# Shaping a minibinder against NifQ

The target is the nitrogen fixation protein NifQ from Verrucomicrobiota, or possibly one domain of it: MTAGAVAPSALASPDAISEGSGSRAAEAALPRKALHHVLSRFASLGAFPCVPRLGLEEESFERLLAACDAECTPPRHAIGIPEDFRELVSLLVESGDGSEPTRWVAHAVAAACLADDHLWRDLGLSDRQELARLLERHFRPLYERNVDDMRWKKFFYKQLCERAGFRACKAPSCRECSDYAICFAKE

The starting design is an 89-residue minibinder: MSDEDRKKLEEAYDLFFKEDRVIRKKIKKELGTNDAAIVNARLYEVTKDYMLKVIKEKLPQATEEQAKKLVRNLFKMILDDFQDEDDNQ

Predicted structure:
Amino acid sequence: MTAGAVAPSALASPDAISEGSGSRAAEAALPRKALHHVLSRFASLGAFPCVPRLGLEEESFERLLAACDAECTPPRHAIGIPEDFRELVSLLVESGDGSEPTRWVAHAVAAACLADDHLWRDLGLSDRQELARLLERHFRPLYERNVDDMRWKKFFYKQLCERAGFRACKAPSCRECSDYAICFAKE
Amino acid sequence: MSDEDRKKLEEAYDLFFKEDRVIRKKIKKELGTNDAAIVNARLYEVTKDYMLKVIKEKLPQATEEQAKKLVRNLFKMILDDFQDEDDNQ
């Protein structure tokens, strides 16, 4: 009986869009839908894979919980966050508008990419089209790069391959490379 | 990433996908399960060192760390393509 009426979150506030455009109200709810699912699926005690607090700072995580009217009991002990999670967050955030809600969505998408199902299903969305609208809303530059309509997890990991960074070791001399001994040994 | 490096990664991807698909079917049969987490974890364990060797040979300029990242990322791409095959069955 105590399900308090919490003010709608900034992420998923359903505006009263009554003029026959249910897609706008449904689109506005997609970030909250995904975040709520991902908090339960990937950030809670006992989740597998587990991303404690979705990799957010404590204060940002607390704001996320409040915005989603969600409860989450993250693990109390240290759990390593995979390297590809951090790279995926960086990729997505660089494509976003720098807002905290978009950063939350970036962390949710990155966490879902660690699992083995279709991305939209791991985000708790209804279909691929909902995922496309979420990505277009929050990560338009990156969304527009998927010109071949590649499956989204494959597309994101392909971007990480292209960012592998070994071009940075093509500096004019090996003395500028932090891996100088390794560079020399591979010749 | 240079165009030459991209082509070498595409060659590695095609090779790994063909080989991993065969090994994945064998793993499912041996373990008697279609559980993705179990099958994919076993597949990576069986193939990761081979994939690393091939990547180092194709991209000798890559550091050990870069090669390991490429192997992990390529494997994740392959796993996603297995989803595509399963959905089309």
């Amino acid at each position: 009986m105590t399900a308090g009426a919490v003010a709608p979150s900034a992420l998923a506030s359903p505006d009263a869009i009554s003029e026959g455009s249910g897609s706008r109200a449904a689109e506005a709810a997609l970030p909250r839908k995904a975040l709520h699912h991902v908090l339960s699926r990937f950030a809670s005690l006992g989740a597998f894979p587990c991303v404690p607090r979705l990799g957010l700072e404590e204060e940002s995580f607390e704001r996320l919980l409040a915005a989603c009217d969600a409860e989450c009991t993250p693990p109390r002990h240290a759990i390593g966050i995979p390297e590809d999670f951090r790279e995926l967050v960086s990729l997505l955030v660089e494509s976003g508008d720098g807002s905290e809600p978009t950063r939350w969505v970036a962390h949710a998408v990155a966490a879902a990419c660690l699992a083995d199902d279709h991305l939209w299903r791991d985000l708790g969305l209804s279909d691929r089209q909902e995922l496309a609208r979420l990505l277009e809303r929050h990560f338009r530059p990156l969304y527009e790069r998927n010109v071949d309509d590649m499956r989204w997890k494959k597309f994101f990991y392909k971007q990480l391959c292209e960012r592998a960074g070994f071009r940075a070791c093509k500096a004019p001399s090996c003395r500028e490379c932090s891996d100088y001994a390794i560079c020399f040994a591979k010749e | 990433m240079s165009d030459e490096d991209r082509k070498k990664l595409e060659e590695a991807y095609d090779l790994f996908f063909k080989e991993d698909r065969v090994i994945r079917k064998k793993i499912k049969k041996e373990l008697g399960t279609n559980d993705a987490a179990i099958v994919n974890a076993r597949l990576y364990e069986v193939t990761k060192d081979y994939m690393l060797k091939v990547i180092k040979e194709k991209l000798p300029q890559a550091t050990e760390e870069q090669a390991k990242k490429l192997v992990r990322n390529l494997f994740k791409m392959i796993l996603d393509d297995f989803q595509d095959e399963d959905d089309n069955q």

The binder lays its third helix across a mostly helical site. Target residues Y157, L160 and C161 form a hydrophobic middle, with F166 nearby. The target's acidic E83, D84 and E87 face the early turns of the helix, while its basic R151 and K154 and its D116–H118 loop face the later ones.

The structures and effects described here come from a structure prediction model rather than measurement, and real binding may differ. Each step tests one mutation against the working design, the best so far.

## A36R

What happens when a small alanine on binder helix 2 becomes arginine? Predicted affinity rises sharply, and A36R enters the working design. Alanine only grazes target D116, whereas arginine rests against it, and the binder shifts position. A long, positive side chain plausibly suits this acidic loop.

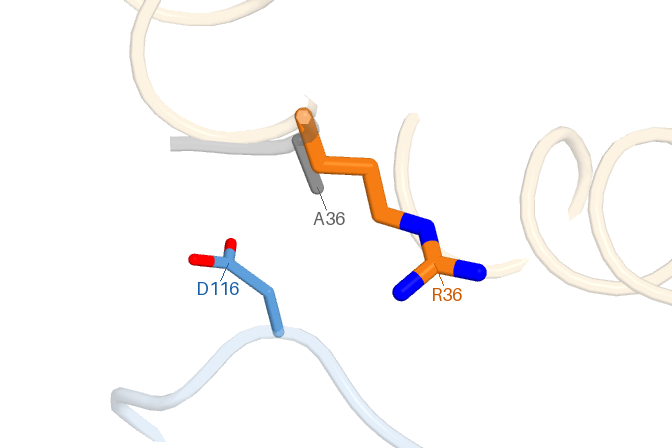
Binder mutation A36R beside target D116, with the old side chain gray, the new one orange and target residues blue. The close-ups each come from a single predicted structure, whose polar contacts are dashed; only those that persist from model to model count as bonds in the text.

## D84K

Can the binder's D84, late in helix 3, reverse its charge? The predicted effect is negative, and aspartate stays. Lysine still touches target R151, but the salt bridge disappears and the pose moves. Placing like charges together is a likely cost.

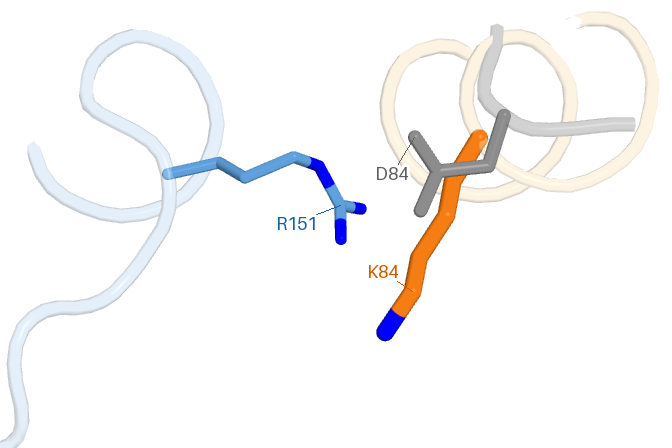
D84K beside target R151, with the old binder overlaid on the new pose.

## K69Q

Suppose K69, early in binder helix 3, becomes neutral glutamine: what follows? The modelled interaction gets weaker, so the mutation is dropped. A salt bridge to target E87 gives way to glancing contacts with E87, A164 and R167. The binder also moves, so the lost charge may not be the cause.

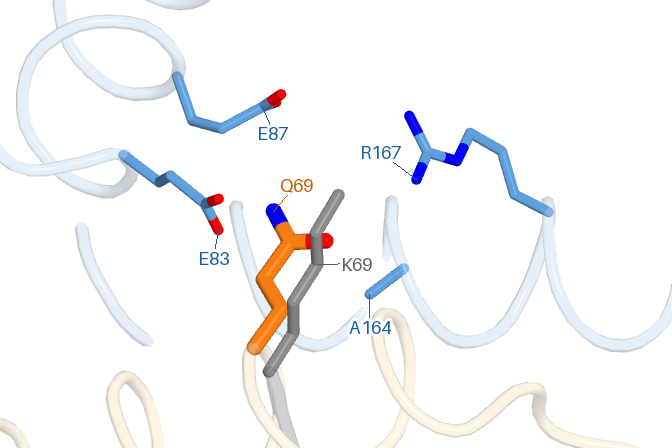
K69Q with target E83, E87, A164 and R167.

## D84V

How does hydrophobic valine fare in place of the binder's D84? It makes a much poorer predicted binder and is discarded. Contact with target R151 survives in a shifted pose, but the salt bridge does not. Valine's modest helix propensity may add to that loss.

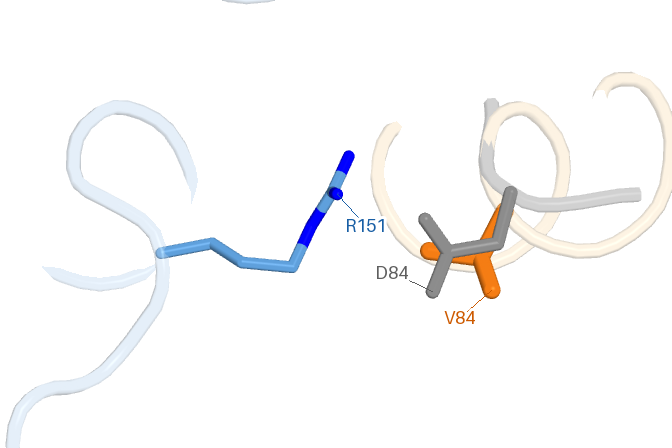
D84V beside target R151, with the old binder overlaid on the new pose.

## D80P

What does proline do at binder position 80, within helix 3? Predicted affinity falls steeply, and D80 is retained. The aspartate pairs with target R151 and hydrogen-bonds to the backbone of target K154. Proline offers neither interaction and tends to disrupt helices, though the variant cannot be placed reliably enough to say which matters more.

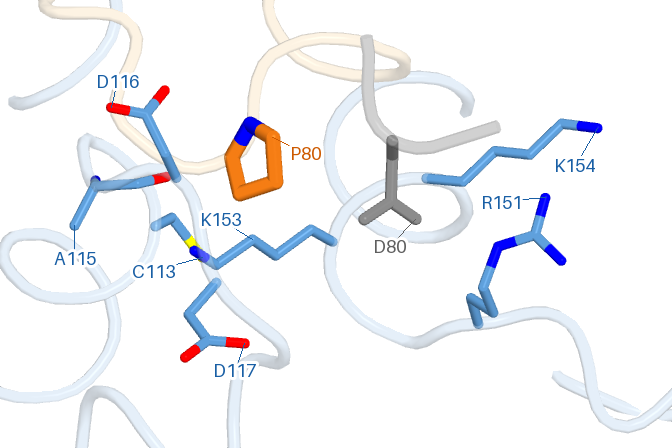
D80P overlaid on the earlier pose, near target residues including R151, K153 and K154.

## N73Y

Is there room for tyrosine at N73, midway along binder helix 3? There is: the modelled interaction gets stronger, and N73Y is carried forward. Asparagine touches target Y157 and C161; tyrosine keeps both and also reaches target L160 and D84. The ring probably covers the hydrophobic middle more fully.

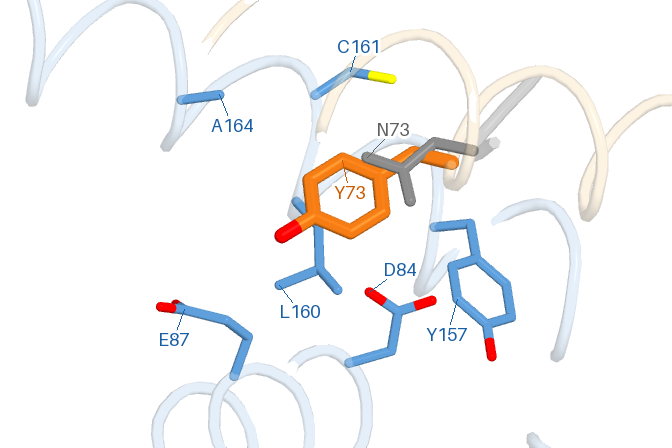
N73Y among target D84, E87, Y157, L160, C161 and A164.

## K76D

One turn further along, can aspartate replace the binder's K76? This is expected to hurt badly, and lysine remains. K76 lies against target Y157 and donates a hydrogen bond to the backbone of target L114. The variant has no dependable predicted placement, but a short acid presumably lacks both the reach and the donor.

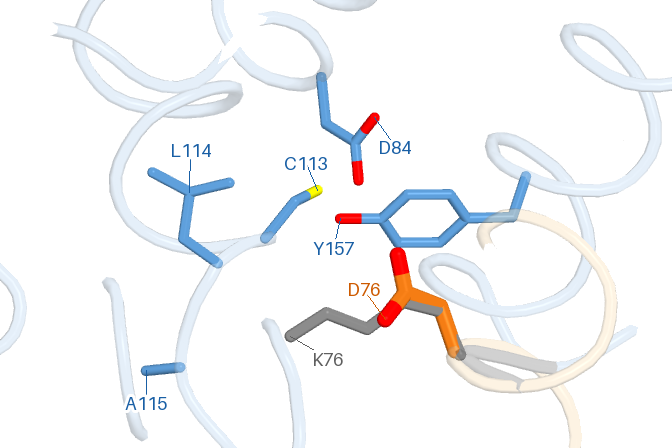
K76D overlaid on the earlier pose, with target D84, C113, L114, A115 and Y157.

## Q83L

What if the binder's polar Q83, late in helix 3, becomes leucine? The predicted effect is positive, and Q83L joins the working design. Glutamine hydrogen-bonds to target D117 and H118 and touches R151; leucine simply nestles against D117 and H118. Nonpolar contact or helix stability may outweigh the lost hydrogen bonds, which must compete with water.

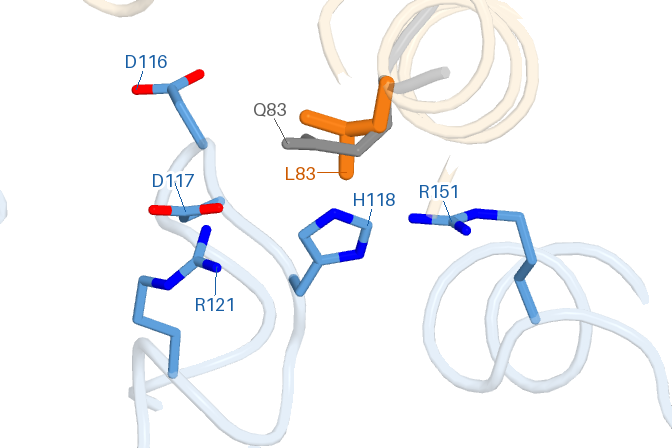
Q83L with target D116, D117, H118, R121 and R151.

## K69N

How does asparagine do at the binder's K69? Predicted affinity is about the same, and lysine stays. Salt bridges to target E83 and E87 vanish, leaving a faint touch on E83. Those bridges therefore seem dispensable here. Glutamine was tried in an earlier working design, and the contacts do not settle why the two differ.

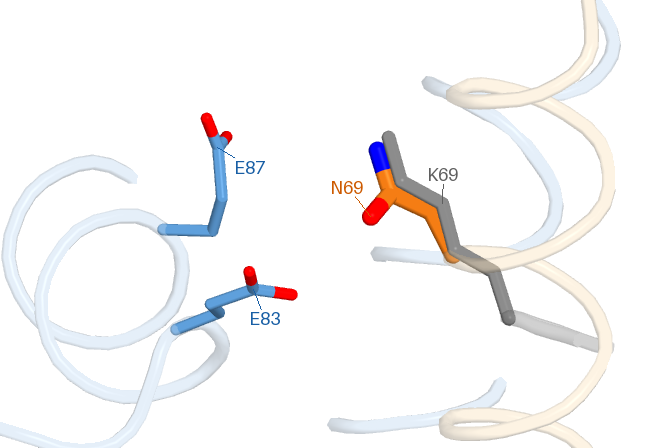
K69N beside target E83 and E87.

## M77Y

Would an aromatic ring suit M77, in the middle of binder helix 3? The modelled interaction gets far weaker, so methionine is kept. It lies across target K154, Y157 and K158, whereas tyrosine trades Y157 for M150. Binder R6 also loses its bridge to target E162. A flexible chain may fit this spot better than a rigid ring.

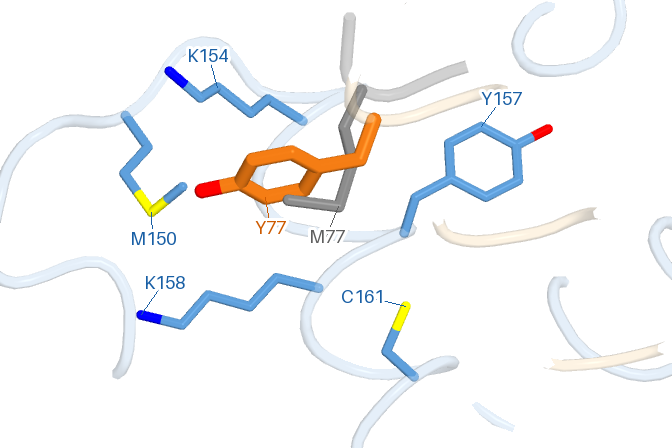
M77Y among target M150, K154, Y157, K158 and C161.

## Y73F

Does the binder's Y73 need its hydroxyl? Apparently not: phenylalanine is a comparable predicted binder, though tyrosine remains in the working design. Both meet target D84, Y157, L160 and C161, suggesting that the ring supplies the benefit.

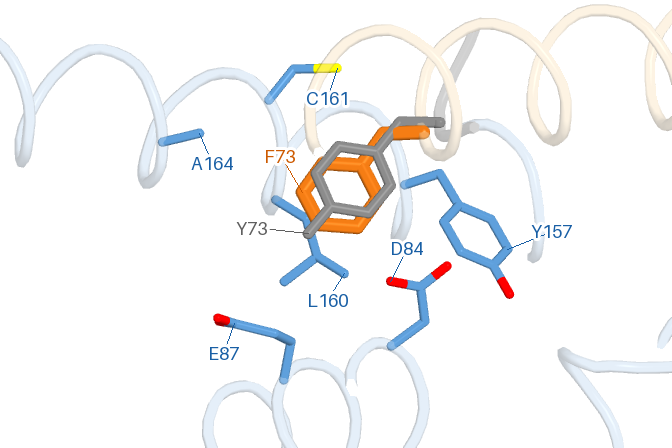
Y73F among target D84, E87, Y157, L160, C161 and A164.

## L70E

What comes of putting glutamate at L70 on binder helix 3? Predicted affinity falls a long way, and the mutation is rejected. Leucine sits against target C161 and A164; glutamate meets F166 instead as the binder moves. This nonpolar patch probably offers a charge little compensation for leaving water.

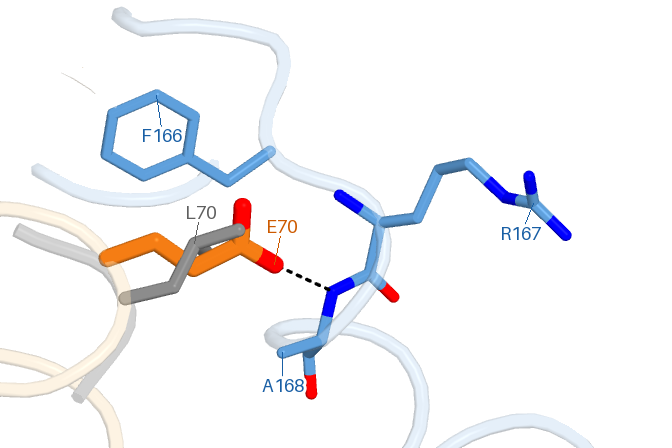
L70E near target F166, R167 and A168, with the old binder overlaid on the new pose.

## D81N

Does the charge of D81, also on binder helix 3, matter? The predicted effect of asparagine is neutral, and aspartate stays. The salt bridge to target K154 becomes a hydrogen bond, and binder Y13 also bonds to that lysine. Neutral polar partners appear sufficient.

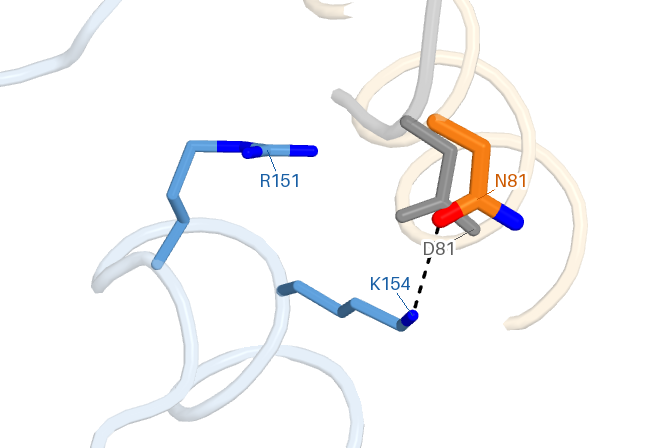
D81N beside target R151 and K154.

## D84E

What about a longer acid at the binder's D84? The modelled interaction holds steady, so the working design is unchanged. Glutamate preserves the salt bridge with target R151. Set beside lysine and valine, this suggests that negative charge matters more than exact length.

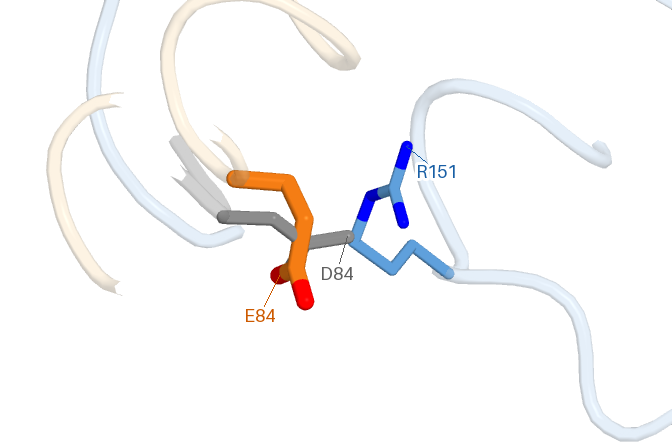
D84E beside target R151.

## Y44F

What changes when Y44, on binder helix 2, loses its hydroxyl? This is expected neither to help nor to hurt, and it is not adopted. Neither ring makes consistent contact with the target, which probably explains the indifference.

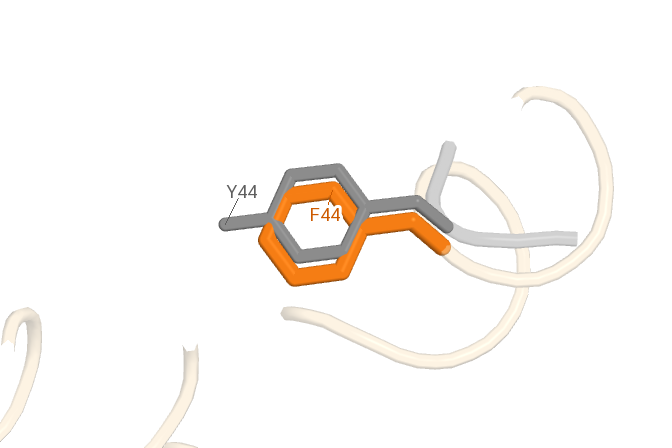
Y44F, with no target residue near enough to draw.

## R6S

Can R6, on binder helix 1, shrink to serine? Predicted affinity hardly moves, and arginine is retained. Serine gives up the salt bridge to target E162 and finds no lasting partner, so that bridge seems to contribute little.

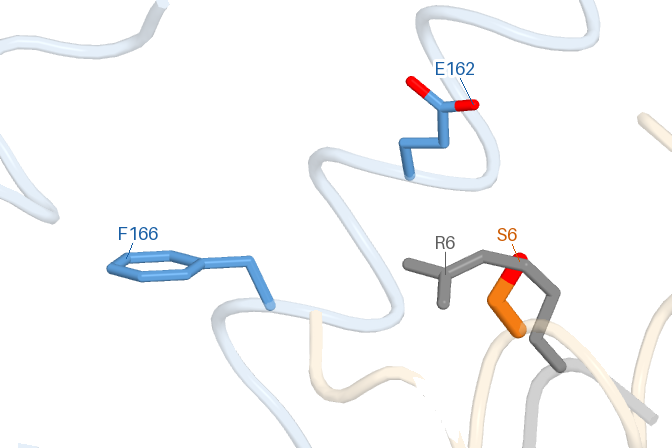
R6S with target E162 and F166.

## K76R

How does arginine compare with the binder's K76? It gives a similar predicted binder, and lysine stays. Arginine keeps the hydrogen bond to the target's L114 backbone and the contact with Y157, and also leans on L114. Either long, positive donor appears to serve.

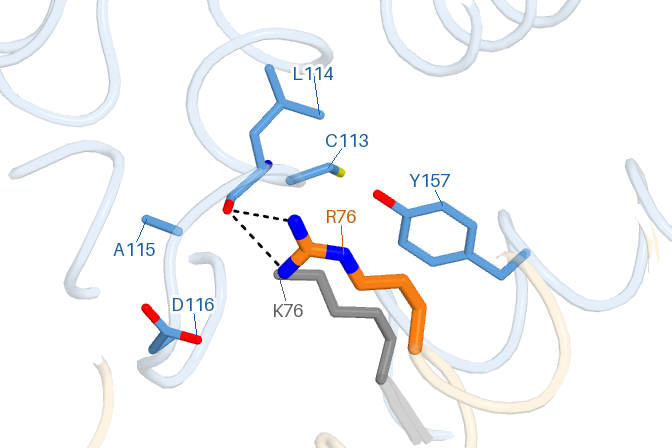
K76R with target C113, L114, A115, D116 and Y157.

## The design with A36R, N73Y and Q83L

The best design overall carries these three mutations. It is a far better predicted binder than the start, and its interface is modelled with confidence.

Its sequence is: MSDEDRKKLEEAYDLFFKEDRVIRKKIKKELGTNDRAIVNARLYEVTKDYMLKVIKEKLPQATEEQAKKLVRYLFKMILDDFLDEDDNQ

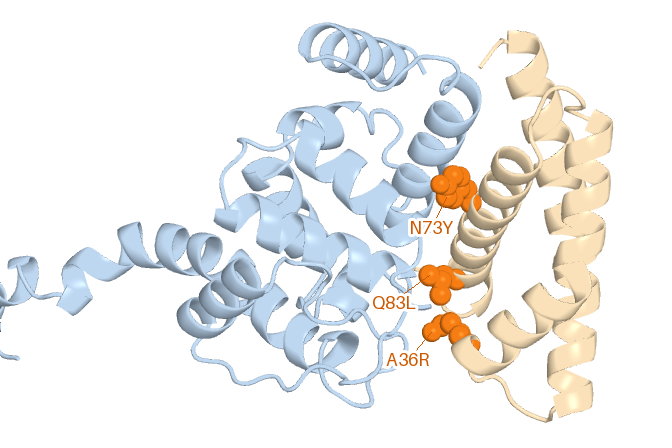
The final complex, with the target pale blue, the binder pale orange and the side chains from A36R, N73Y and Q83L as orange spheres.

## What this target wants

The predictions favor an interface carried by binder helix 3, with a hydrophobic center: leucine at 70, tyrosine or phenylalanine at 73, and methionine at 77, together covering the surface around target Y157 and C161. Beside it, they favor lysine or arginine at 76 to reach the target's L114 backbone, and acids at 80 and 84 facing target R151, although only proline was tried as an alternative at 80. Along the target's D116–H118 loop, they prefer arginine at binder position 36 and leucine at 83.

Some salt bridges appear optional: the binder tolerates serine at 6, asparagine at 81 and asparagine at 69, though glutamine at 69 lowers predicted affinity in an earlier design. The predictions argue against an acid at binder position 70 or 76, tyrosine at 77, proline at 80, and lysine or valine at 84.